Side-chain swaps in an antibody Fv against an Asgard ArsR family regulator

The target was an ArsR family transcriptional regulator from the Asgard group.

Target sequence: MNKNGTWKVTPLKSCILAILEKRGGVIIENDLENSLRDMYGDFSESELNKALMTLENQGLVHVGWISKTKRRIQAMTKDMHFLAVGED

Starting Fv, numbered sequentially along each chain: VH: QVQLEQSGAEVKKPGSSVKVSCKASGPSFSNSIISWVRQAPGQGLEWMGRINIFLDRTNYAQKFQGRVTFTADKSTATSYMELRSLKSEDTAVYYCARTDAEEYFFGSHVWGLGTTVTVSS VL: DIVMTQSPLSLPVIPGEPASISCRSSQSLQEGNYTIYLDWYLQKPGQSPQLLIYLLSNRASGVPDRFSGSGSGTDFTLTISRVEAEDVGVYYCLQTDPARESTFGGGTKLEIK

Backbone model:
């Protein structure tokens, strides 16, 4: 269920890609989390980690570290807007 | 030891074009963001735009949209700024600056020494 | 497009004294808990600019801890707790959100008096 109590239409992975597109292809983890709460709603750290791992395994993002506790997420595809479009 | 080596000074006539090169040393050029900044004599810094090297994605300041093109050659670790239809007010020092995701996040931590472009008739 | 206004234009200081440089944006750089993309640069006489502070308050490598950045909304400040002779030059703020074009402030010249 998303932020407004409706059925979730857009998968978490697709929301991540949409946010990356809006942010010019690079985002700090803190900003990603805040944007996801606004777009997707509640999610666990485990769900976020799984989504990021899946996207990285698919070659769609690169997940790096800027400190021990802060990640940097970078798009690895120029077609983010197509991949980020959720189901309607 | 990361450095940006810029091409030499240029004197140009109004209406012509200039292409300034910016060669990076060190690793991770492909993951860099290169910004271009100019400074007219006695004036402040003016942001011209940036290029995300991996994505080949550019943001140009509105003032330069249509007149400027940024490109990069990953095999030579070199970025280029081409400014067309030069006017006397384009006389400035042109800097390139680099943000490397591995050392600095979003800050331009390495700067070239600048390339002086003089536009006169 | 966001206009960045710096004050003062010129700032004479006595070595050992604190200094503050103000930067104001034409619209808020802050949305809730999102990161604020504001940098500070120093251009010493005859040199290229050098990064001092990125992402509002993070010191770049090798920058002394007497430099600090702060602010919120539209109002941002670079503070030097004890000015040294090597600090002379022109200071610039830069709004640099990756999703939009960046803009420099007009500069503040710090001078030793």
């Amino acid at each position: 269920m998303n932020k407004n109590g409706t059925w979730k239409v857009t998968p978490l992975k697709s929301c991540i890609l949409a946010i990356l597109e809006k942010r010019g292809g690079v985002i700090i983890e803190n900003d990603l989390e805040n944007s996801l709460r606004d777009m997707y709603g509640d999610f666990s750290e485990s769900e976020l980690n799984k989504a990021l791992m899946t996207l990285e395994n698919q070659g769609l993002v690169h997940v790096g570290w800027i400190s021990k506790t802060k990640r940097r997420i970078q798009a690895m595809t120029k077609d983010m807007h197509f991949l980020a479009v959720g189901e309607d | 030891q990361v450095q940006l080596e810029q091409s030499g000074a240029e004197v140009k006539k109004p209406g012509s074009s200039v292409k300034v090169s910016c060669k990076a040393s060190g690793p991770s050029f492909s993951n860099s963001i290169i910004s271009w900044v100019r400074q007219a004599p006695g004036q402040g810094l003016e942001w011209m735009g940036r290029i995300n090297i991996f994505l080949d994605r550019t943001n140009y300041a509105q003032k330069f949209q249509g007149r400027v093109t940024f490109t990069a050659d990953k095999s030579t670790a070199t970025s280029y700024m081409e400014l067309r239809s030069l006017k006397s007010e384009d006389t400035a020092v042109y800097y390139c600056a680099r943000t490397d995701a591995e050392e600095y996040f979003f800050g331009s931590h390495v700067w070239g020494l600048g390339t002086t472009v003089t536009v006169s008739s | 497009d966001i206009v960045m206004t710096q004050s003062p234009l010129s700032l004479p200081v006595i070595p050992g004294e604190p200094a503050s440089i103000s930067c104001r944006s034409s619209q808020s750089l802050q949305e809730g808990n999102y990161t604020i993309y504001l940098d500070w640069y120093l251009q010493k006489p005859g040199q290229s600019p050098q990064l001092l502070i990125y992402l509002l308050s993070n010191r770049a490598s090798g920058v002394p801890d007497r430099f600090s950045g702060s602010g919120s909304g539209t109002d941002f400040t670079l503070t030097i707790s004890r000015v040294e002779a090597e600090d002379v030059g022109v200071y610039y703020c830069l709004q640099t959100d990756p999703a939009r074009e960046s803009t420099f402030g007009g500069g503040t010249k710090l001078e030793i008096k």

All structures and binding effects here were computed, and would need experiments to confirm them.

The first mutant combined VH L55V in CDR-H2 with VL T35V in CDR-L1, and in this binder the pair was predicted to reduce binding. One swap shortened a hydrophobic side chain, and the other replaced a hydroxyl with a methyl group. Neither the starting Fv nor the mutant could be placed reliably on the target, so no contact explained the loss. The starting Fv remained the current lead.

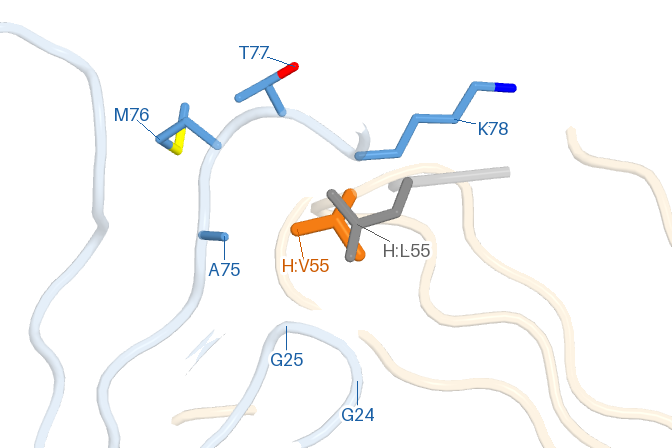
VH L55V with target G24, G25, A75 and K78, showing the old side chain in gray, the new one in orange and target residues in blue. Dashes in these pictures mark polar contacts in a single prediction; the text goes by what most predictions agree on, which may be fewer bonds.

The VL N33S variant was modelled as a weaker binder than the current lead. Serine kept this CDR-L1 position polar but offered a shorter reach and no amide. The binding geometry was uncertain with either residue, leaving open whether the swap affected a contact or the shape of the loop.

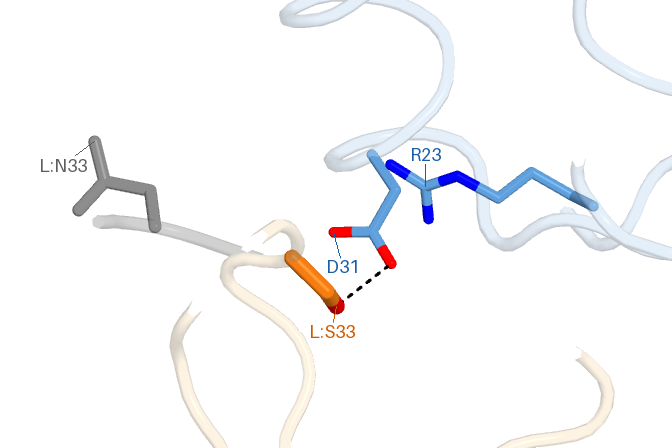
VL N33S with target R23 and D31, the old binder superimposed on the new pose.

Our model suggested that VL Y34R hindered recognition of the target. The swap exchanged a broad aromatic ring in CDR-L1 for a flexible, positively charged chain. Either losing the ring or adding the charge could have been costly, and there was no dependable pose to distinguish the two.

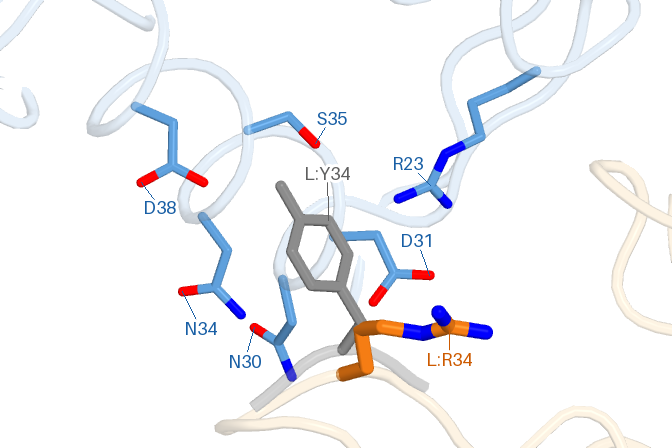
VL Y34R with target R23, D31, N34, S35 and D38.

VH F106N in CDR-H3, together with VL Y34G, was likely detrimental to binding relative to the current lead. Two aromatic rings went at once, and glycine may also have loosened CDR-L1. The complex remained poorly defined, and the loss could not be assigned to either swap.

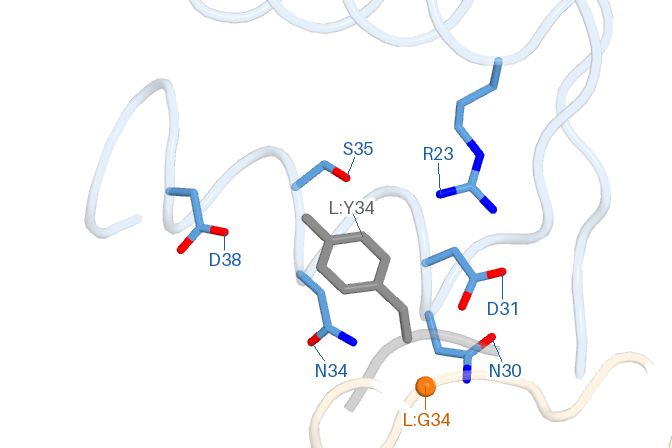
VL Y34G with target N30, D31, N34 and S35.

Applied to the current lead, VH R57S, VH A101Q and VL Y34H were computed to disfavor binding. They removed a positive charge from CDR-H2, put a longer polar side chain into CDR-H3 and gave CDR-L1 a smaller, more polar ring. With three simultaneous changes and no trustworthy placement, the cause stayed unresolved.

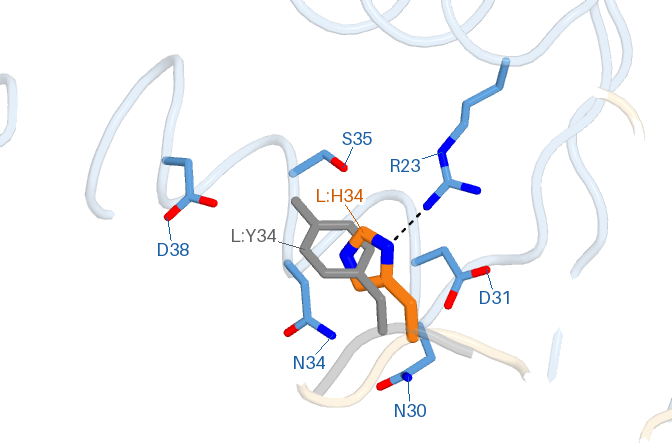
VL Y34H with target R23, D31, N34 and S35.

In this binder, VL T35Y reduced predicted binding. Tyrosine retained a hydroxyl but carried it much farther from the CDR-L1 backbone, at the end of a bulky ring. A preference for a compact residue was a possible inference, although no reliable contacts backed it.

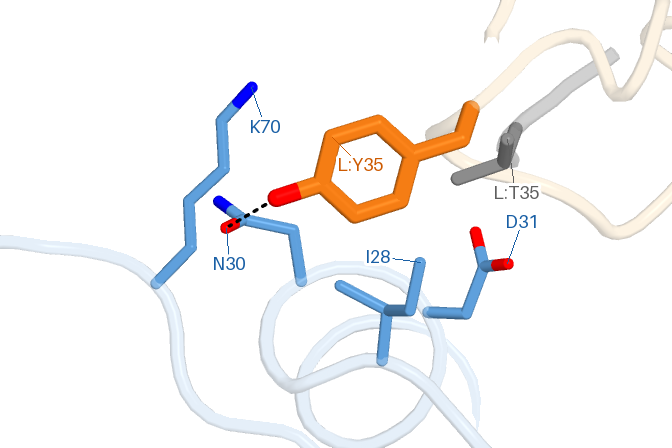
VL T35Y with target I28, N30, D31 and K70.

The mutant carrying VH N52Y, VL T35K and VL P98H was expected to be a weaker binder than the current lead. It added bulk to CDR-H2, placed a long cationic side chain in CDR-L1 and removed proline's backbone constraint from CDR-L3. Its position on the target was too uncertain to show which change mattered.

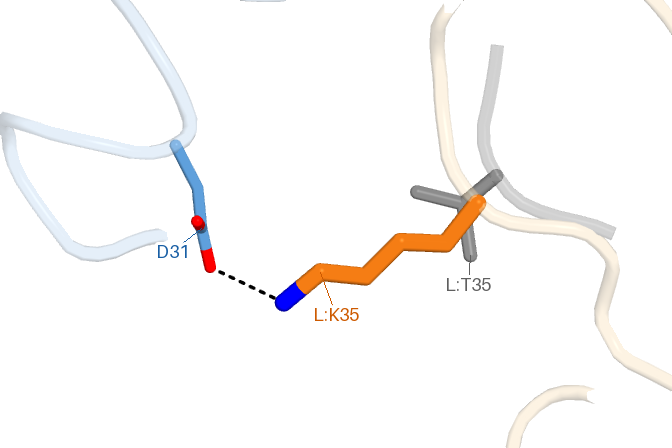
VL T35K with target D31, the old binder superimposed on the new pose.

Our model suggested that VL Y34W did not appreciably affect recognition of the target. Whereas the tyrosine had no well-defined placement, the tryptophan lay against target R23, D31, N34 and S35, all in helices. Set beside the arginine, glycine and histidine mutants, this suggested that a large aromatic face suited the position, though the latter two had carried other swaps. Tryptophan brought no clear gain, so tyrosine stayed.

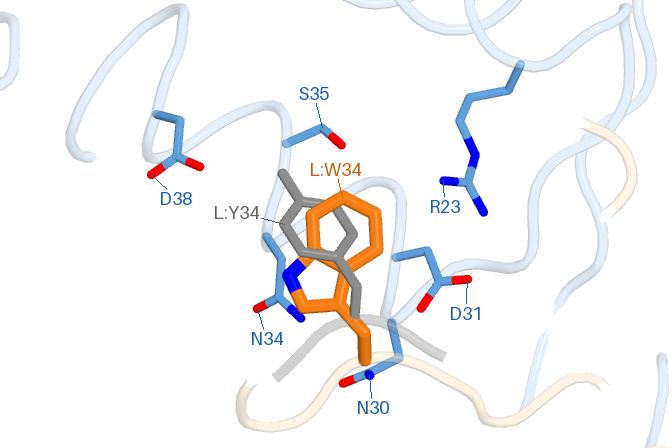
VL Y34W with target R23, D31, N34 and S35.

VL Y37R was likely detrimental to binding relative to the current lead. Another CDR-L1 tyrosine had given way to arginine, which can donate hydrogen bonds but lacks the rigid ring. The ring may have mattered, but neither complex was defined well enough to show how.

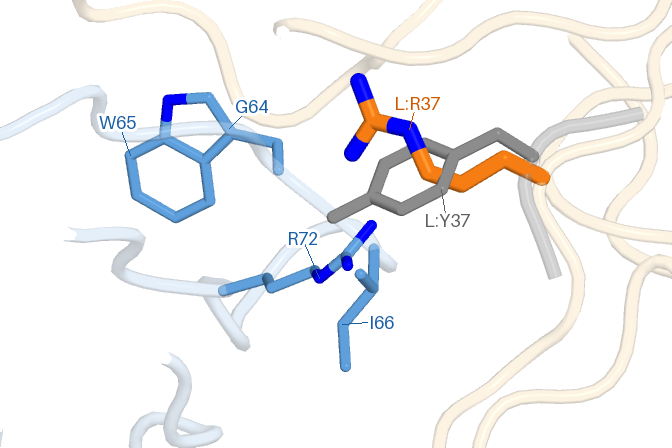
VL Y37R with target G64, W65, I66 and R72, the old binder superimposed on the new pose.

Applied to the current lead, VL T35I was predicted to disfavor binding. Isoleucine preserved threonine's branching near the backbone but was larger and had no hydroxyl. Along with the earlier swaps here, this pointed toward a need for a short hydroxyl-bearing side chain, an inference made without a settled pose.

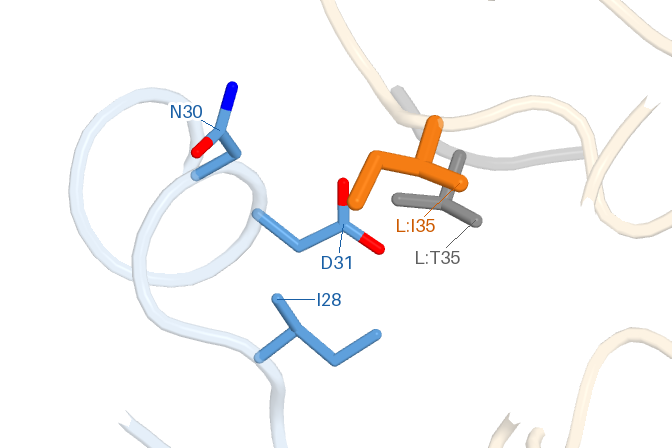
VL T35I with target I28, N30 and D31.

In this binder, VH R57N with VL T35N reduced computed binding. Asparagine removed the charge at VH 57 and kept VL 35 polar, though with a different shape and hydrogen-bonding geometry. Either swap could have been responsible, and again no contacts could be trusted. The starting Fv was still the current lead.

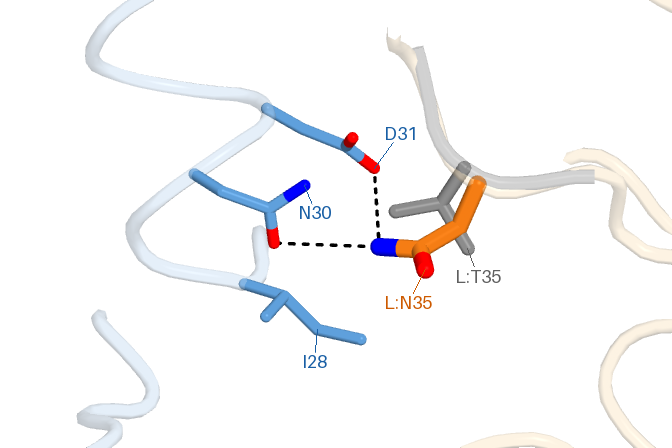
VL T35N with target I28, N30 and D31.

The VH E103K variant was predicted to be a stronger binder than the current lead. The swap reversed a charge in CDR-H3, and the Fv could now be placed on the target, yet the lysine made no persistent contact with it. Direct contacts therefore did not explain the gain. Breaking up the adjacent negative charges of VH E102 and E103 may have changed the loop's shape or electrostatics. This mutant became the current lead.

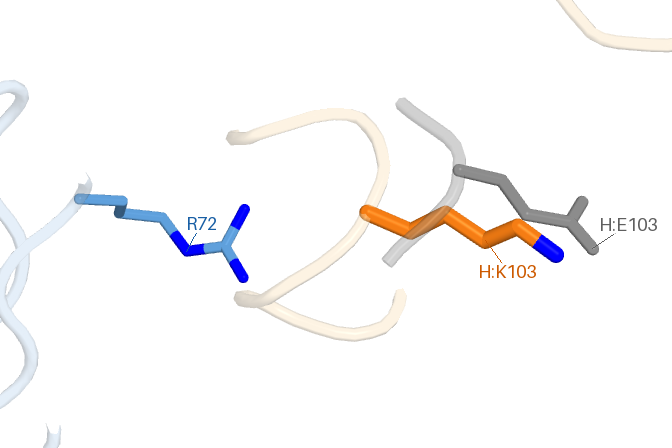
VH E103K with target R72.

Our model suggested that VH E102K with VL D97N hindered recognition of the target. In the current lead, VH E102 in CDR-H3 only grazed target H62 and R72, while VL D97 in CDR-L3 had no lasting contact. After the swaps, the complex was no longer well defined. A lysine near target R72 might have been repelled, or VL D97 might have supported its own loop, but the two effects were not separated. Both swaps were dropped.

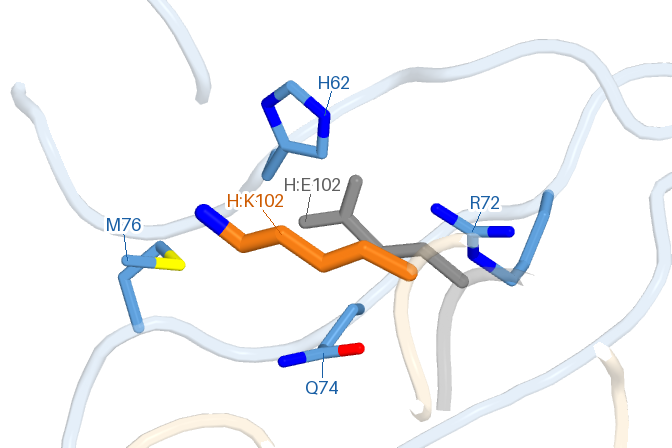
VH E102K with target H62, R72, Q74 and M76.

VH A101L, VH E102D and VL P98A together were likely highly beneficial for binding relative to the current lead. VH A101 had made a backbone hydrogen bond to target R72; leucine instead rested against target V26 and R72, both in strands, where it could plausibly cover the valine and the nonpolar stem of the arginine. VH D102 traded the glutamate's glancing contacts for a backbone-to-backbone hydrogen bond with target S67, suggesting that any benefit of the shorter acid came through loop fit. In CDR-L3, VL A98 settled against target R23, which proline had only brushed.

Unchanged residues shifted too. The backbone of VH K103 gained a hydrogen bond to target S67, VH R57 met target G24, and VH L55 lost its packing against target K78 while gaining contact with target G25. The large gain seemed to reflect a reseating of several loops, and no single swap could take the credit. All three were carried forward with VH E103K.

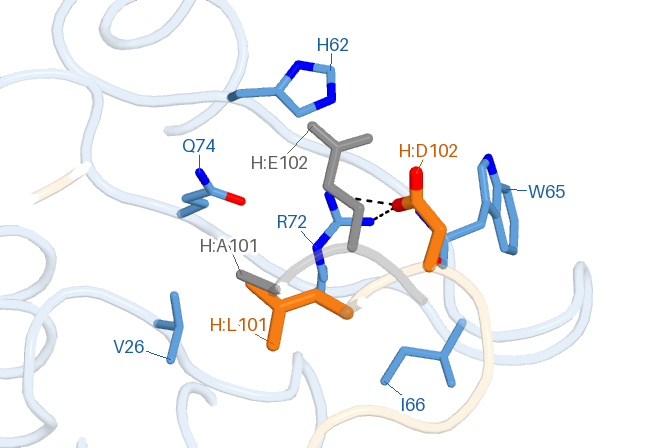
VH E102D and VH A101L with target V26, H62, W65, I66 and R72.

Applied to the current lead, VH S28G and VL R100Y were computed to favor binding. VH 28, in CDR-H1, had no stable target contact before or after. VL R100, in CDR-L3, had hydrogen bonded to the backbone of target R23 and V26, but it also lay against target R23, bringing two positive charges close. Tyrosine removed that pairing, hydrogen bonded to target R23, kept the bond to the target V26 backbone and fitted against both residues. The VL A98 backbone also gained a hydrogen bond to target R23. Relief of repulsion and added packing offered a plausible explanation, although the tyrosine was not tested alone. Both swaps entered the current lead.

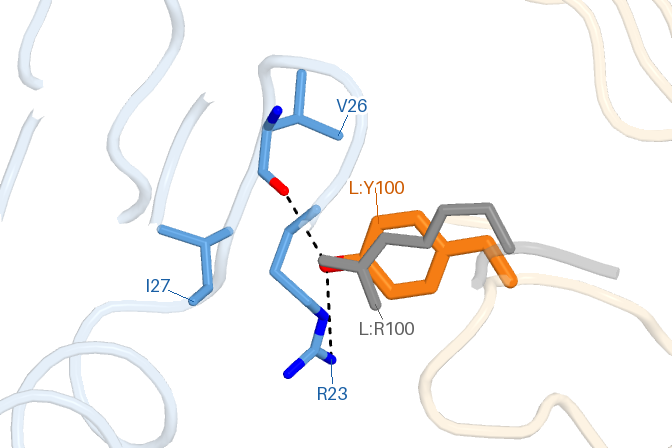
VL R100Y with target R23, V26 and I27.

In this binder, VH S108M with VL E31H did not noticeably alter predicted binding. Neither the CDR-H3 position nor the CDR-L1 position engaged the target consistently, with the old residues or the new. The added hydrophobic bulk and the lost negative charge presumably had little to act on, and the pair was not kept.

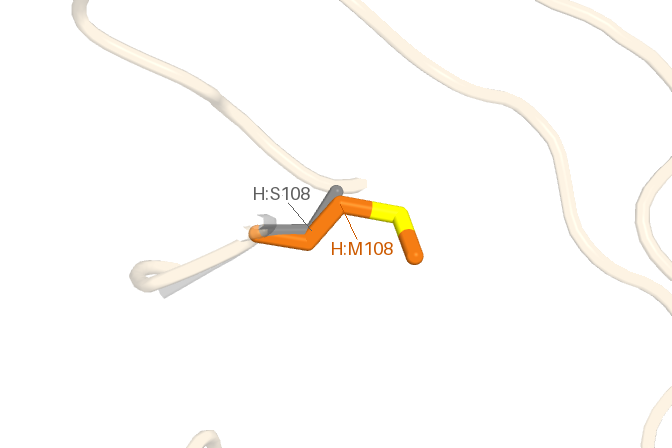
VH S108M, with no target residue close enough to draw.

The VH S108M variant alone was modelled as essentially no different from the current lead in binding. Like serine, methionine found no regular partner on the target. Nearby, VH F105 lost its contact with target V26 without an evident cost. The result argued against two sizeable effects having cancelled in the paired mutant, and serine was retained.

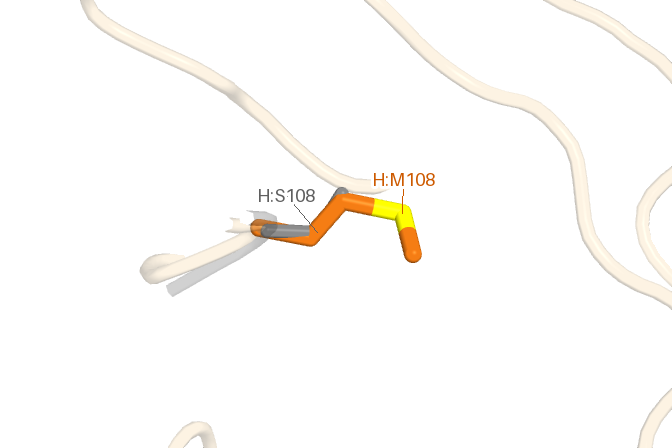
VH S108M as a single swap, with no target residue within drawing range.

The best design overall carried VH S28G, A101L, E102D and E103K with VL P98A and R100Y. It was predicted to bind far better than the starting Fv, and its interface was modelled with confidence.

Final Fv: VH: QVQLEQSGAEVKKPGSSVKVSCKASGPGFSNSIISWVRQAPGQGLEWMGRINIFLDRTNYAQKFQGRVTFTADKSTATSYMELRSLKSEDTAVYYCARTDLDKYFFGSHVWGLGTTVTVSS VL: DIVMTQSPLSLPVIPGEPASISCRSSQSLQEGNYTIYLDWYLQKPGQSPQLLIYLLSNRASGVPDRFSGSGSGTDFTLTISRVEAEDVGVYYCLQTDAAYESTFGGGTKLEIK

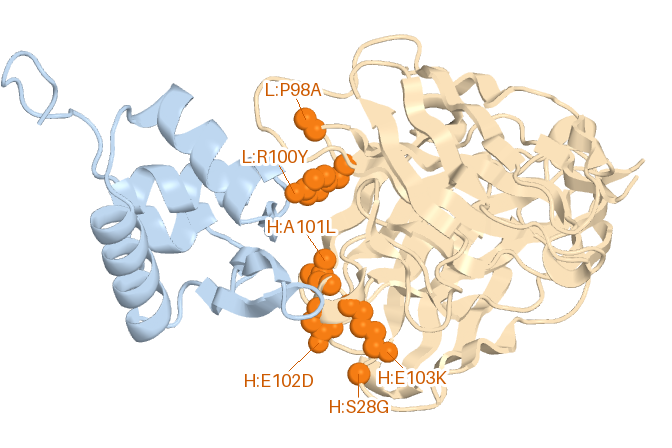
The whole final complex, with the target in pale blue, the binder in pale orange and side chains that differ from the start as orange spheres.

The predictions favored hydrophobic CDR-H3 side chains over the target's strands. VH L101 covered target V26 and R72, and VH F105 lay across target V26, I27, I28, I66 and R72. VH D102 and K103 held target S67 through their backbones, while framework VL Y54 also hydrogen bonded to it and VL L55 touched target I28. In CDR-H2, VH F54 met target M76, VH L55 met target G25 and A75, and VH R57 formed a salt bridge with target E21, which argued for keeping two nonpolar residues and a positive charge there.

Against the target's helices, the predictions favored aromatic rings and hydroxyls in CDR-L1. VL Y34 leaned on target D31 and N34 and hydrogen bonded to target S35. VL T35 hydrogen bonded to target N30 and D31, and VL Y37 covered target I28 while bonding to target D31. This network offered a likely reason why every mutant that replaced VL T35 fared worse. Asparagine was preferred to serine at VL 33, although its bonds to target N30 and N34 came from the backbone and did not directly explain that preference. Beside target R23, the favored CDR-L3 had a small residue at VL 98 and a neutral, hydrogen-bonding aromatic at VL 100.

The changes to avoid, by these predictions, were arginine at VL 34 or 37, bulky or nonpolar residues at VL 35, and a return to glutamate at VH 103. Positive charge at VH 102 or VL 100, each near a target arginine, also looked unfavorable, though that evidence came only from combined swaps.